Client: The target is pullulanase from Bacillaceae.

Target sequence: MIITGHTMEELKDPTGILSGSRHEMMLAIEVPEDDEMYSESGLYIKAIFVQDGDESRIAQYQIIERDSESILDFELEEDEEAQLLQYCKEAVTN

Starting antibody Fv: VH: QVQLVQSGAEVKKPGASVKVSCKASGYTLTARPLNWMRQAPGQGLEWMGWIFLGDGDATYADKFQGRVTFTLDTSISTAYMELSRLRSDDTAVYYCARQALRIYGWLYWGQGTLVTVSS VL: DVVMTQSPLSLPVTLGQPASISCRSSQSVLISSGHSFLHWYLQKPGQSPQLLIYLASKRLSGVPDRFSGSGSGTDFTLKISRVEAEDVGVYYCMQNLHLPRTFGQGTKLEIK

In silico complex, binder last:
Amino acid sequence: MIITGHTMEELKDPTGILSGSRHEMMLAIEVPEDDEMYSESGLYIKAIFVQDGDESRIAQYQIIERDSESILDFELEEDEEAQLLQYCKEAVTN
Amino acid sequence: QVQLVQSGAEVKKPGASVKVSCKASGYTLTARPLNWMRQAPGQGLEWMGWIFLGDGDATYADKFQGRVTFTLDTSISTAYMELSRLRSDDTAVYYCARQALRIYGWLYWGQGTLVTVSS
Amino acid sequence: DVVMTQSPLSLPVTLGQPASISCRSSQSVLISSGHSFLHWYLQKPGQSPQLLIYLASKRLSGVPDRFSGSGSGTDFTLKISRVEAEDVGVYYCMQNLHLPRTFGQGTKLEIK
Repeated sequence: MIITGHTMEELKDPTGILSGSRHEMMLAIEVPEDDEMYSESGLYIKAIFVQDGDESRIAQYQIIERDSESILDFELEEDEEAQLLQYCKEAVTN
Repeated sequence: QVQLVQSGAEVKKPGASVKVSCKASGYTLTARPLNWMRQAPGQGLEWMGWIFLGDGDATYADKFQGRVTFTLDTSISTAYMELSRLRSDDTAVYYCARQALRIYGWLYWGQGTLVTVSS
Repeated sequence: DVVMTQSPLSLPVTLGQPASISCRSSQSVLISSGHSFLHWYLQKPGQSPQLLIYLASKRLSGVPDRFSGSGSGTDFTLKISRVEAEDVGVYYCMQNLHLPRTFGQGTKLEIK
């Protein structure tokens, strides 16, 4: 999996109930043509990235086929989730 | 090794609410959705919606919007489905289910919870 | 909503004979890469549904090879080459490309 670009938006909590910061990340991704999730129209990930003190996590993600906007019902492998997390950490600090 | 264990059967009167639990083991509550379904006696399966286990963000099928609420207690790895203003046609077995990695159908199902609504 | 239509709804079969179940979706469940988001479940009496076939034709590990799935887009078939007593139950097709996710009505397989 290769992350080829992103947009992001900070999500504000006007109540102050939720600890830490949250960003909605929209990530363009590419996967090999022999991957079961490969799509000719392309894929993107919609993710909620949470930072709370020294901890960071992906609170949710959806993998979306671009042209149909269909939410593909599968999960990333452990190394792909780690890649997503690291990318979001770097994106927020730049 | 992933296991979903649901709460026991319930009998309710019309107008009441019911809360069904689904306890997960063998995985962490992370960025993955848990699905809720029901099956009325002698009928097929019906998707009610899902909840993301990492933040509690929920989506409901239109038929259930306004009567169903999905919640989490991450401290005990447990998801909940609460259905309010029960009617006799809400009598069903309620299921939680989720996918396994790269298996696009839902591999892991709870054992089901029978909810009977009768006067 | 995408309607999944199964045929037949009741399927009495003699032990050792083949069985075939049809599923038709009201909208295509095919993505641009050629995968169809159509899955087959068996619900044995008193049990939760069990996944048999995913992506129309991929047999889950541990499912006997007498089960096979085929089809693409809108028309799908589950076949059992030789029905055994343990195959009794209700078979469902399910699509998870479109929201809401939807199931077929079920096909009850019985030994006659």

Consultant: The structures are predicted, and every binding outcome comes from scoring their interfaces, so nothing here is measured.

Client: Numbering each chain sequentially, what does heavy Q99K do?

Consultant: It is predicted to weaken binding greatly. In CDR-H3, Gln99 hydrogen-bonds to the backbone of target Asp73 and rests against that residue and Phe74. Lysine might seem suited to an acidic loop, but the mutant has no reliable docking arrangement. Perhaps a long, charged side chain cannot fit here.

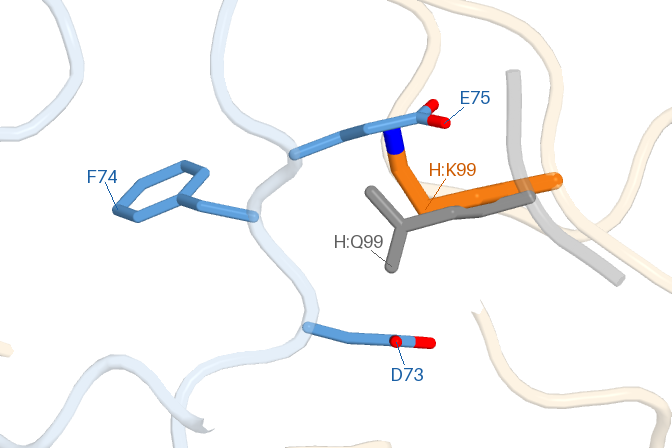
Heavy Q99K beside target Asp73, Phe74 and Glu75, with the old side chain gray, the new one orange and target residues blue. Here and below, any dashes link polar atoms that lie close in one sampled model; some don't hold up in repeat predictions, and the text doesn't count them.

Client: What about heavy A31Y, in CDR-H1?

Consultant: That mutant is far inferior by the score. Heavy Ala31 lies against Ile58, Gln60 and Tyr61 on a target strand. With tyrosine, the complex cannot be modelled confidently, which suggests too little room for a ring.

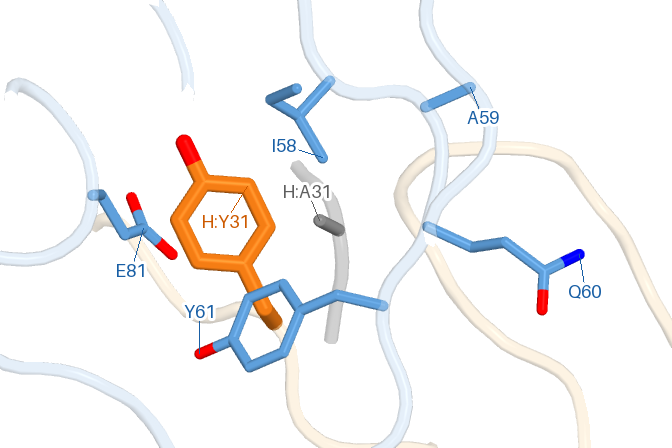
Heavy A31Y, laid onto the parent's pose, near target Ile58, Gln60 and Tyr61.

Client: And heavy A31L?

Consultant: It is expected to hurt, though less severely. Again, no trustworthy pose replaces alanine's fit against the strand. Since both an aliphatic and an aromatic replacement lose ground, size is the likely problem. Alanine stays.

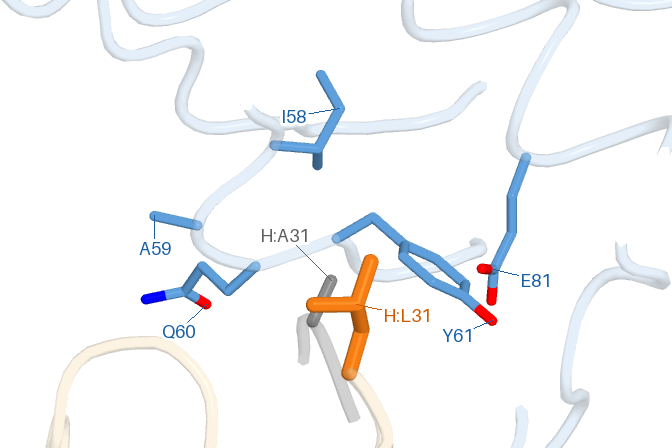
Heavy A31L with target Ile58, Ala59, Gln60 and Tyr61.

Client: How does heavy L29S+Q99V fare?

Consultant: It is predicted to strengthen binding greatly, and becomes the parent sequence. In CDR-H1, Leu29 has no consistent target contact, whereas serine's hydroxyl hydrogen-bonds to Glu81 on a target helix. Heavy Val99 gives up glutamine's backbone hydrogen bond and its contact with target Phe74, but still sits against Asp73. The new polar bond, a more compact residue at 99, or both could be responsible, since neither substitution appears alone.

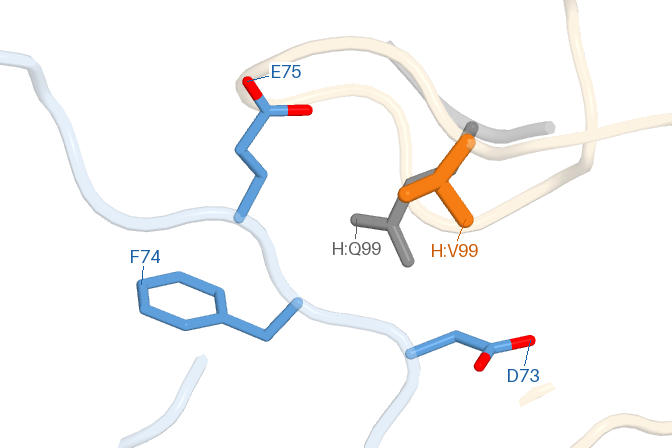
Heavy Q99V next to target Asp73, Phe74 and Glu75.

Client: What happens with light R101V?

Consultant: This substitution is predicted to be harmful. From CDR-L3, Arg101 hydrogen-bonds to the backbone of target Ile71 and forms a salt bridge with Asp73. Valine can do neither, and light Asn96 also loses its hold on Asp73. Heavy Arg32 and Arg102 gain salt bridges to target Asp73 and Glu80, respectively, but apparently cannot compensate. The light-chain arginine is retained.

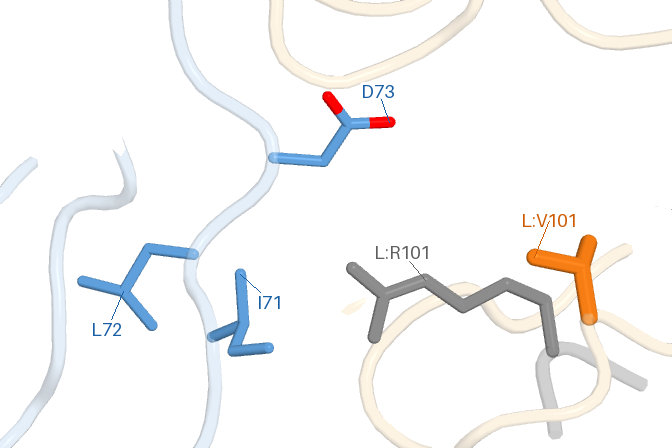
Light R101V alongside target Ile71, Leu72 and Asp73.

Client: What of heavy F52W+D55F, in CDR-H2?

Consultant: The pair is expected to hurt badly. In the parent sequence, heavy Phe52 leans on target Gln60 and Gln62, while heavy Asp55 contacts Ala59 and hydrogen-bonds to Gln60. The mutant's placement on the target is uncertain. Larger rings may crowd the strand, and phenylalanine cannot supply aspartate's hydrogen bond, but the blame cannot be assigned to either change.

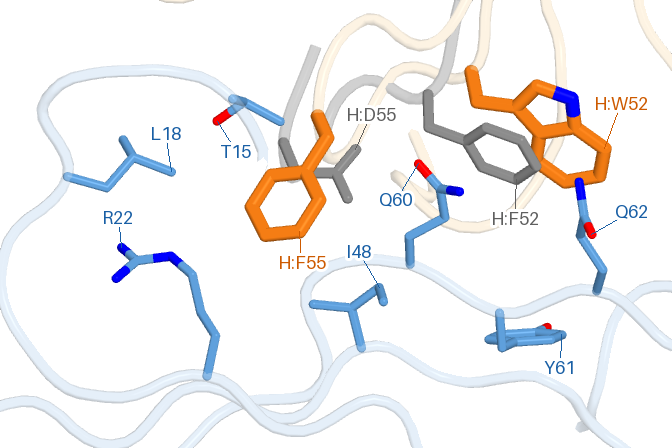
Heavy F52W+D55F with target residues including Ile48, Gln60, Tyr61 and Gln62.

Client: How does heavy R102H compare?

Consultant: It is about level by the score. Arg102 in CDR-H3 forms salt bridges with target Asp35 and Glu77, while histidine nestles against Glu77 and hydrogen-bonds to it. A shorter polar contact seems an adequate substitute at this acidic patch. With no gain, the parent sequence keeps arginine.

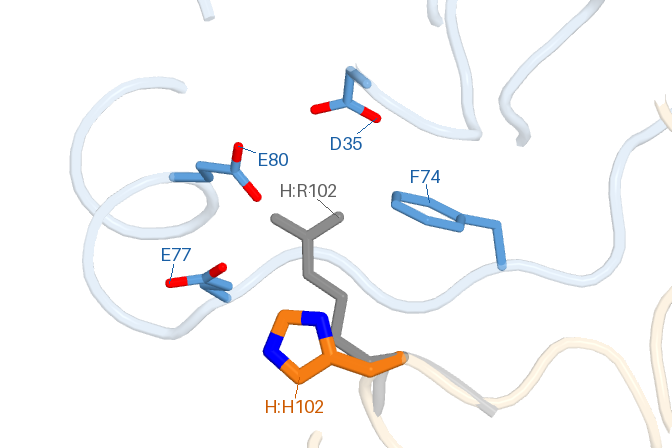
Heavy R102H among target Asp35, Phe74, Glu77 and Glu80.

Client: And heavy Y104P, in the same loop?

Consultant: It is superior by the score and is carried forward. Tyrosine hydrogen-bonds to target Glu36 and contacts both it and Phe74; proline keeps only the Phe74 contact. Nearby, heavy Leu101 trades its packing against target Glu75 and Glu77 for a backbone hydrogen bond to Glu75. Heavy Arg32 gains a salt bridge to target Asp73 as heavy Trp106 loses its hydrogen bond there. Since proline itself touches less of the target, I infer that its constrained backbone favors a useful loop shape.

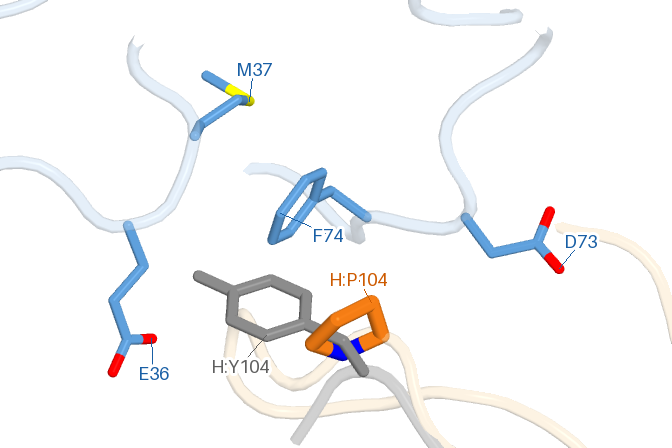
Heavy Y104P near target Glu36, Met37, Asp73 and Phe74.

Client: What does heavy T30V do?

Consultant: It is predicted to be harmless, with no benefit, and is not kept. Thr30 in CDR-H1 only grazes target Ala59, and valine merely brushes Ile58 and Ala59. Exchanging a hydroxyl for a methyl probably matters little at the fringe of the interface.

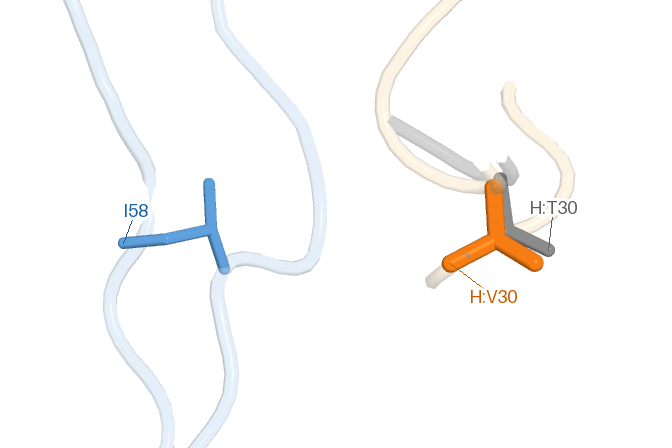
Heavy T30V beside target Ile58.

Client: What is the prediction for heavy L101G?

Consultant: It is expected to help, and joins the parent sequence. Leucine at this CDR-H3 position now engages target Glu75 only through its backbone. Glycine preserves that bond and adds one directly between the two backbones. Heavy Trp106 regains its hydrogen bond to target Asp73, heavy Arg102 reaches Glu36, and the backbone of light Leu97 bonds to Ser70, although heavy Arg32 loses its salt bridge to Asp73. Glycine's flexibility plausibly lets the main chain settle closer to the target loop.

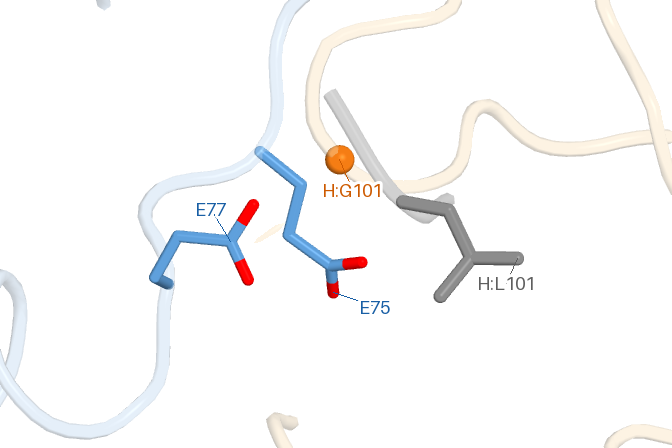
Heavy L101G with target Glu75 and Glu77.

Client: How about light G34L, in CDR-L1?

Consultant: Predicted binding is essentially unchanged, so glycine stays. It has no persistent target contact, and leucine only skims target Tyr38. Neighboring light Ser32 gains a hydrogen bond to target Ser39 while losing one to Glu65. The added hydrophobic bulk seems to find little surface to cover.

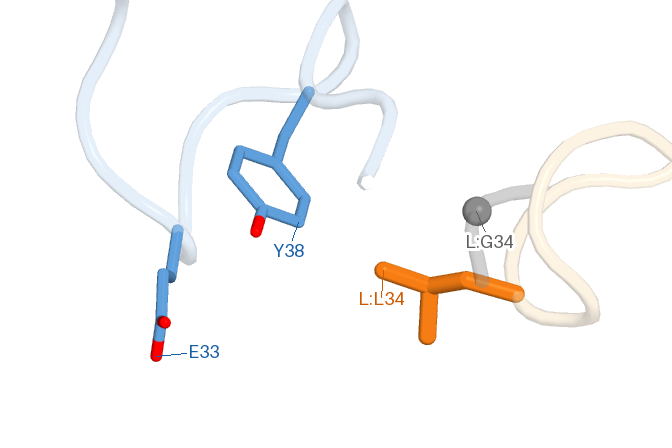
Light G34L near target Glu33 and Tyr38.

Client: And light L97F?

Consultant: This mutant roughly ties with the parent sequence by the score and is not adopted. In CDR-L3, Leu97 rests on target Ser70 and bonds to it through the backbone. Phenylalanine keeps those interactions and extends to Ser68 and Leu72. The contacts do not explain why that broader footprint brings no advantage.

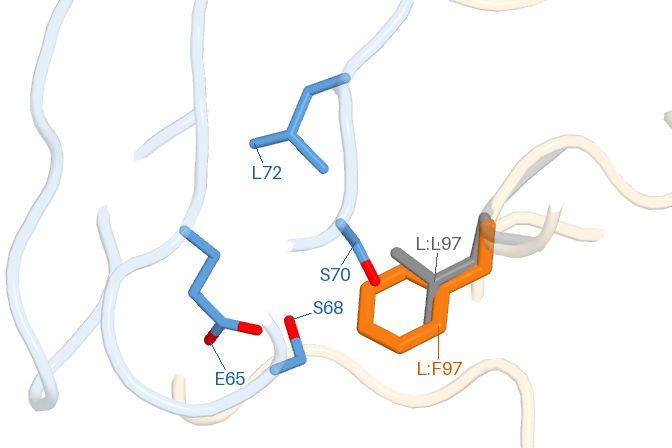
Light L97F among target Glu65, Ser68, Ser70 and Leu72.

Client: What comes of heavy R32Q+W106Y?

Consultant: Together they are predicted to be harmless, but no better, so neither is kept. In CDR-H1, Gln32 reproduces arginine's hydrogen bonds to the backbones of target Tyr61 and Phe74, and its packing against Tyr61 and Glu75. That suggests hydrogen bonding matters more than charge there. In CDR-H3, Tyr106 hardly reaches target Asp73, so tryptophan's bond to it may be dispensable, although the two substitutions could offset each other.

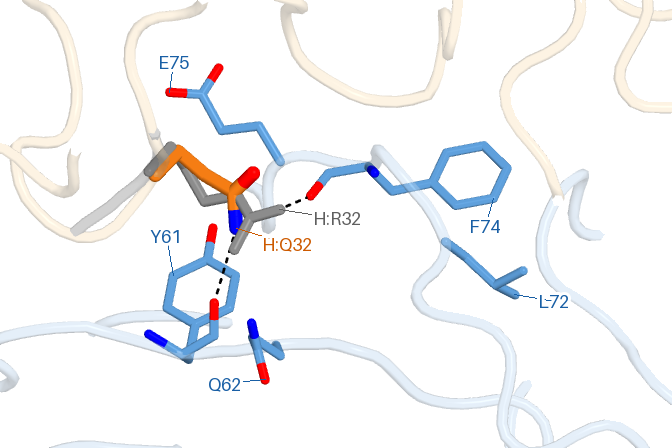
Heavy R32Q with target Tyr61, Phe74 and Glu75.

Client: What does heavy P104L do?

Consultant: It is predicted to weaken binding sharply. Leucine keeps proline's contact with target Phe74 and adds Asp73, but heavy Val99 and light Asn96 stop packing against Asp73, and heavy Trp50 loses target Ile71. Gains elsewhere, including a salt bridge from heavy Arg32 to Asp73, do not rescue it. Proline outranks both leucine and tyrosine, consistent with a role in shaping CDR-H3, and it stays.

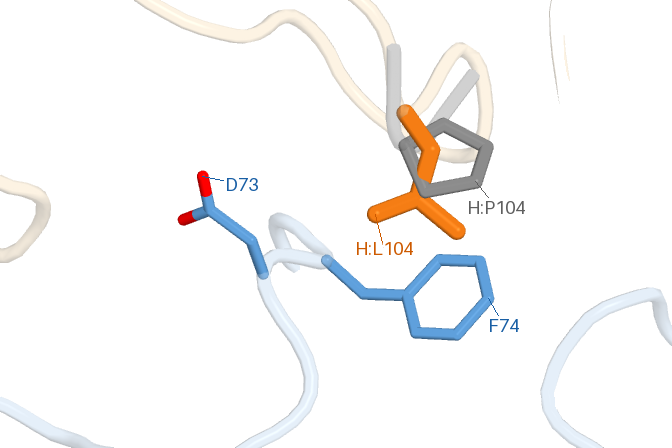
Heavy P104L next to target Asp73 and Phe74.

Client: How does heavy S29T fare?

Consultant: It is expected neither to help nor to hurt, and serine remains. Threonine preserves the hydrogen bond to target Glu81 and adds contact with Glu75. Either small hydroxyl side chain seems to suit this spot by the helix.

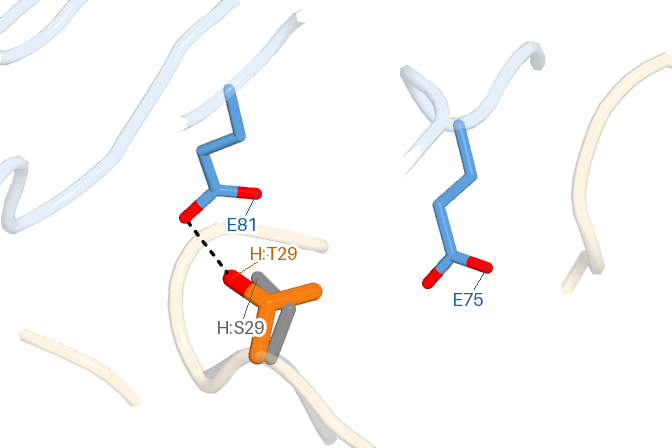
Heavy S29T beside target Glu75 and Glu81.

Client: And heavy G101H+R102Y?

Consultant: That combination is far inferior by the score. Heavy His101 still bonds to target Glu75 but loses glycine's backbone-to-backbone link. Heavy Tyr102 hydrogen-bonds to target Asp35 and lies against Met37, Phe74 and Glu77, but arginine's salt bridges to Asp35 and Glu80 disappear. Heavy Trp50 and light Asn96 also lose their packing against target Ile71 and Asp73, respectively. Lost flexibility, lost charge or added bulk could each contribute, and the pair does not separate them.

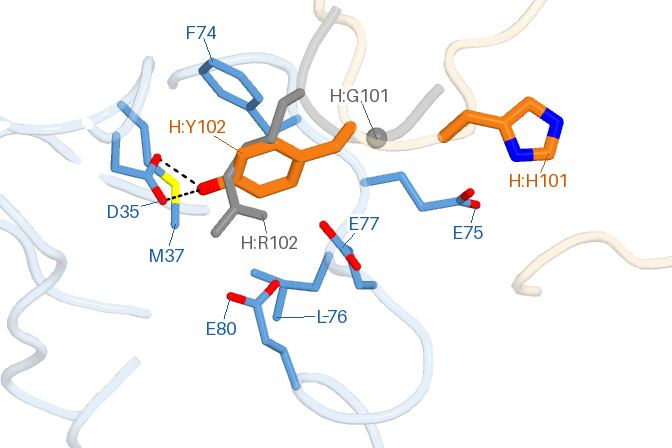
Heavy G101H+R102Y among target Asp35, Met37, Phe74, Glu75, Glu77 and Glu80.

Client: Which design is best overall?

Consultant: The one carrying heavy L29S+Q99V+L101G+Y104P, with the light chain unchanged. It is predicted to bind far more strongly than the start, and its interface is modelled with confidence.

Its sequence: VH: QVQLVQSGAEVKKPGASVKVSCKASGYTSTARPLNWMRQAPGQGLEWMGWIFLGDGDATYADKFQGRVTFTLDTSISTAYMELSRLRSDDTAVYYCARVAGRIPGWLYWGQGTLVTVSS VL: DVVMTQSPLSLPVTLGQPASISCRSSQSVLISSGHSFLHWYLQKPGQSPQLLIYLASKRLSGVPDRFSGSGSGTDFTLKISRVEAEDVGVYYCMQNLHLPRTFGQGTKLEIK

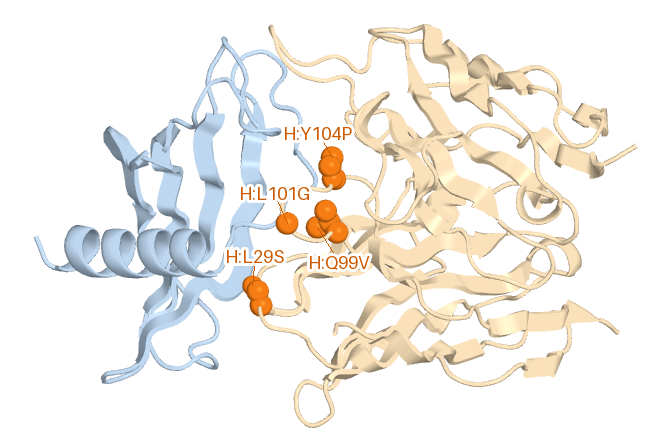
The whole final complex, with the target pale blue, the binder pale orange and side chains that differ from the start as orange spheres.

Client: So what does this target want from a binder?

Consultant: The predictions favor a close fit to its acidic loop around Asp73, Phe74 and Glu75. In CDR-H3, that means glycine at heavy 101 for backbone pairing and proline at heavy 104. Compact valine at heavy 99 is favored in combination with serine or threonine at heavy 29, whose hydroxyl reaches target Glu81.

They also favor well-placed positive charge, most clearly light Arg101 against target Asp73. Heavy Arg98 pairs with target Glu75, and heavy Arg102 with Asp35 and Glu80, though histidine appears tolerated at heavy 102, as does glutamine at heavy 32. Along the target strand around Gln60, the preferred design keeps small Ala31, aromatic Phe52 and hydrogen-bonding Asp55 in the heavy chain.

The predictions argue against bulk at heavy 31, lysine at heavy 99, leucine at heavy 104, valine at light 101, and the heavy pairs F52W+D55F and G101H+R102Y. Extra hydrophobic surface at heavy 30, light 34 or light 97 brings no predicted gain.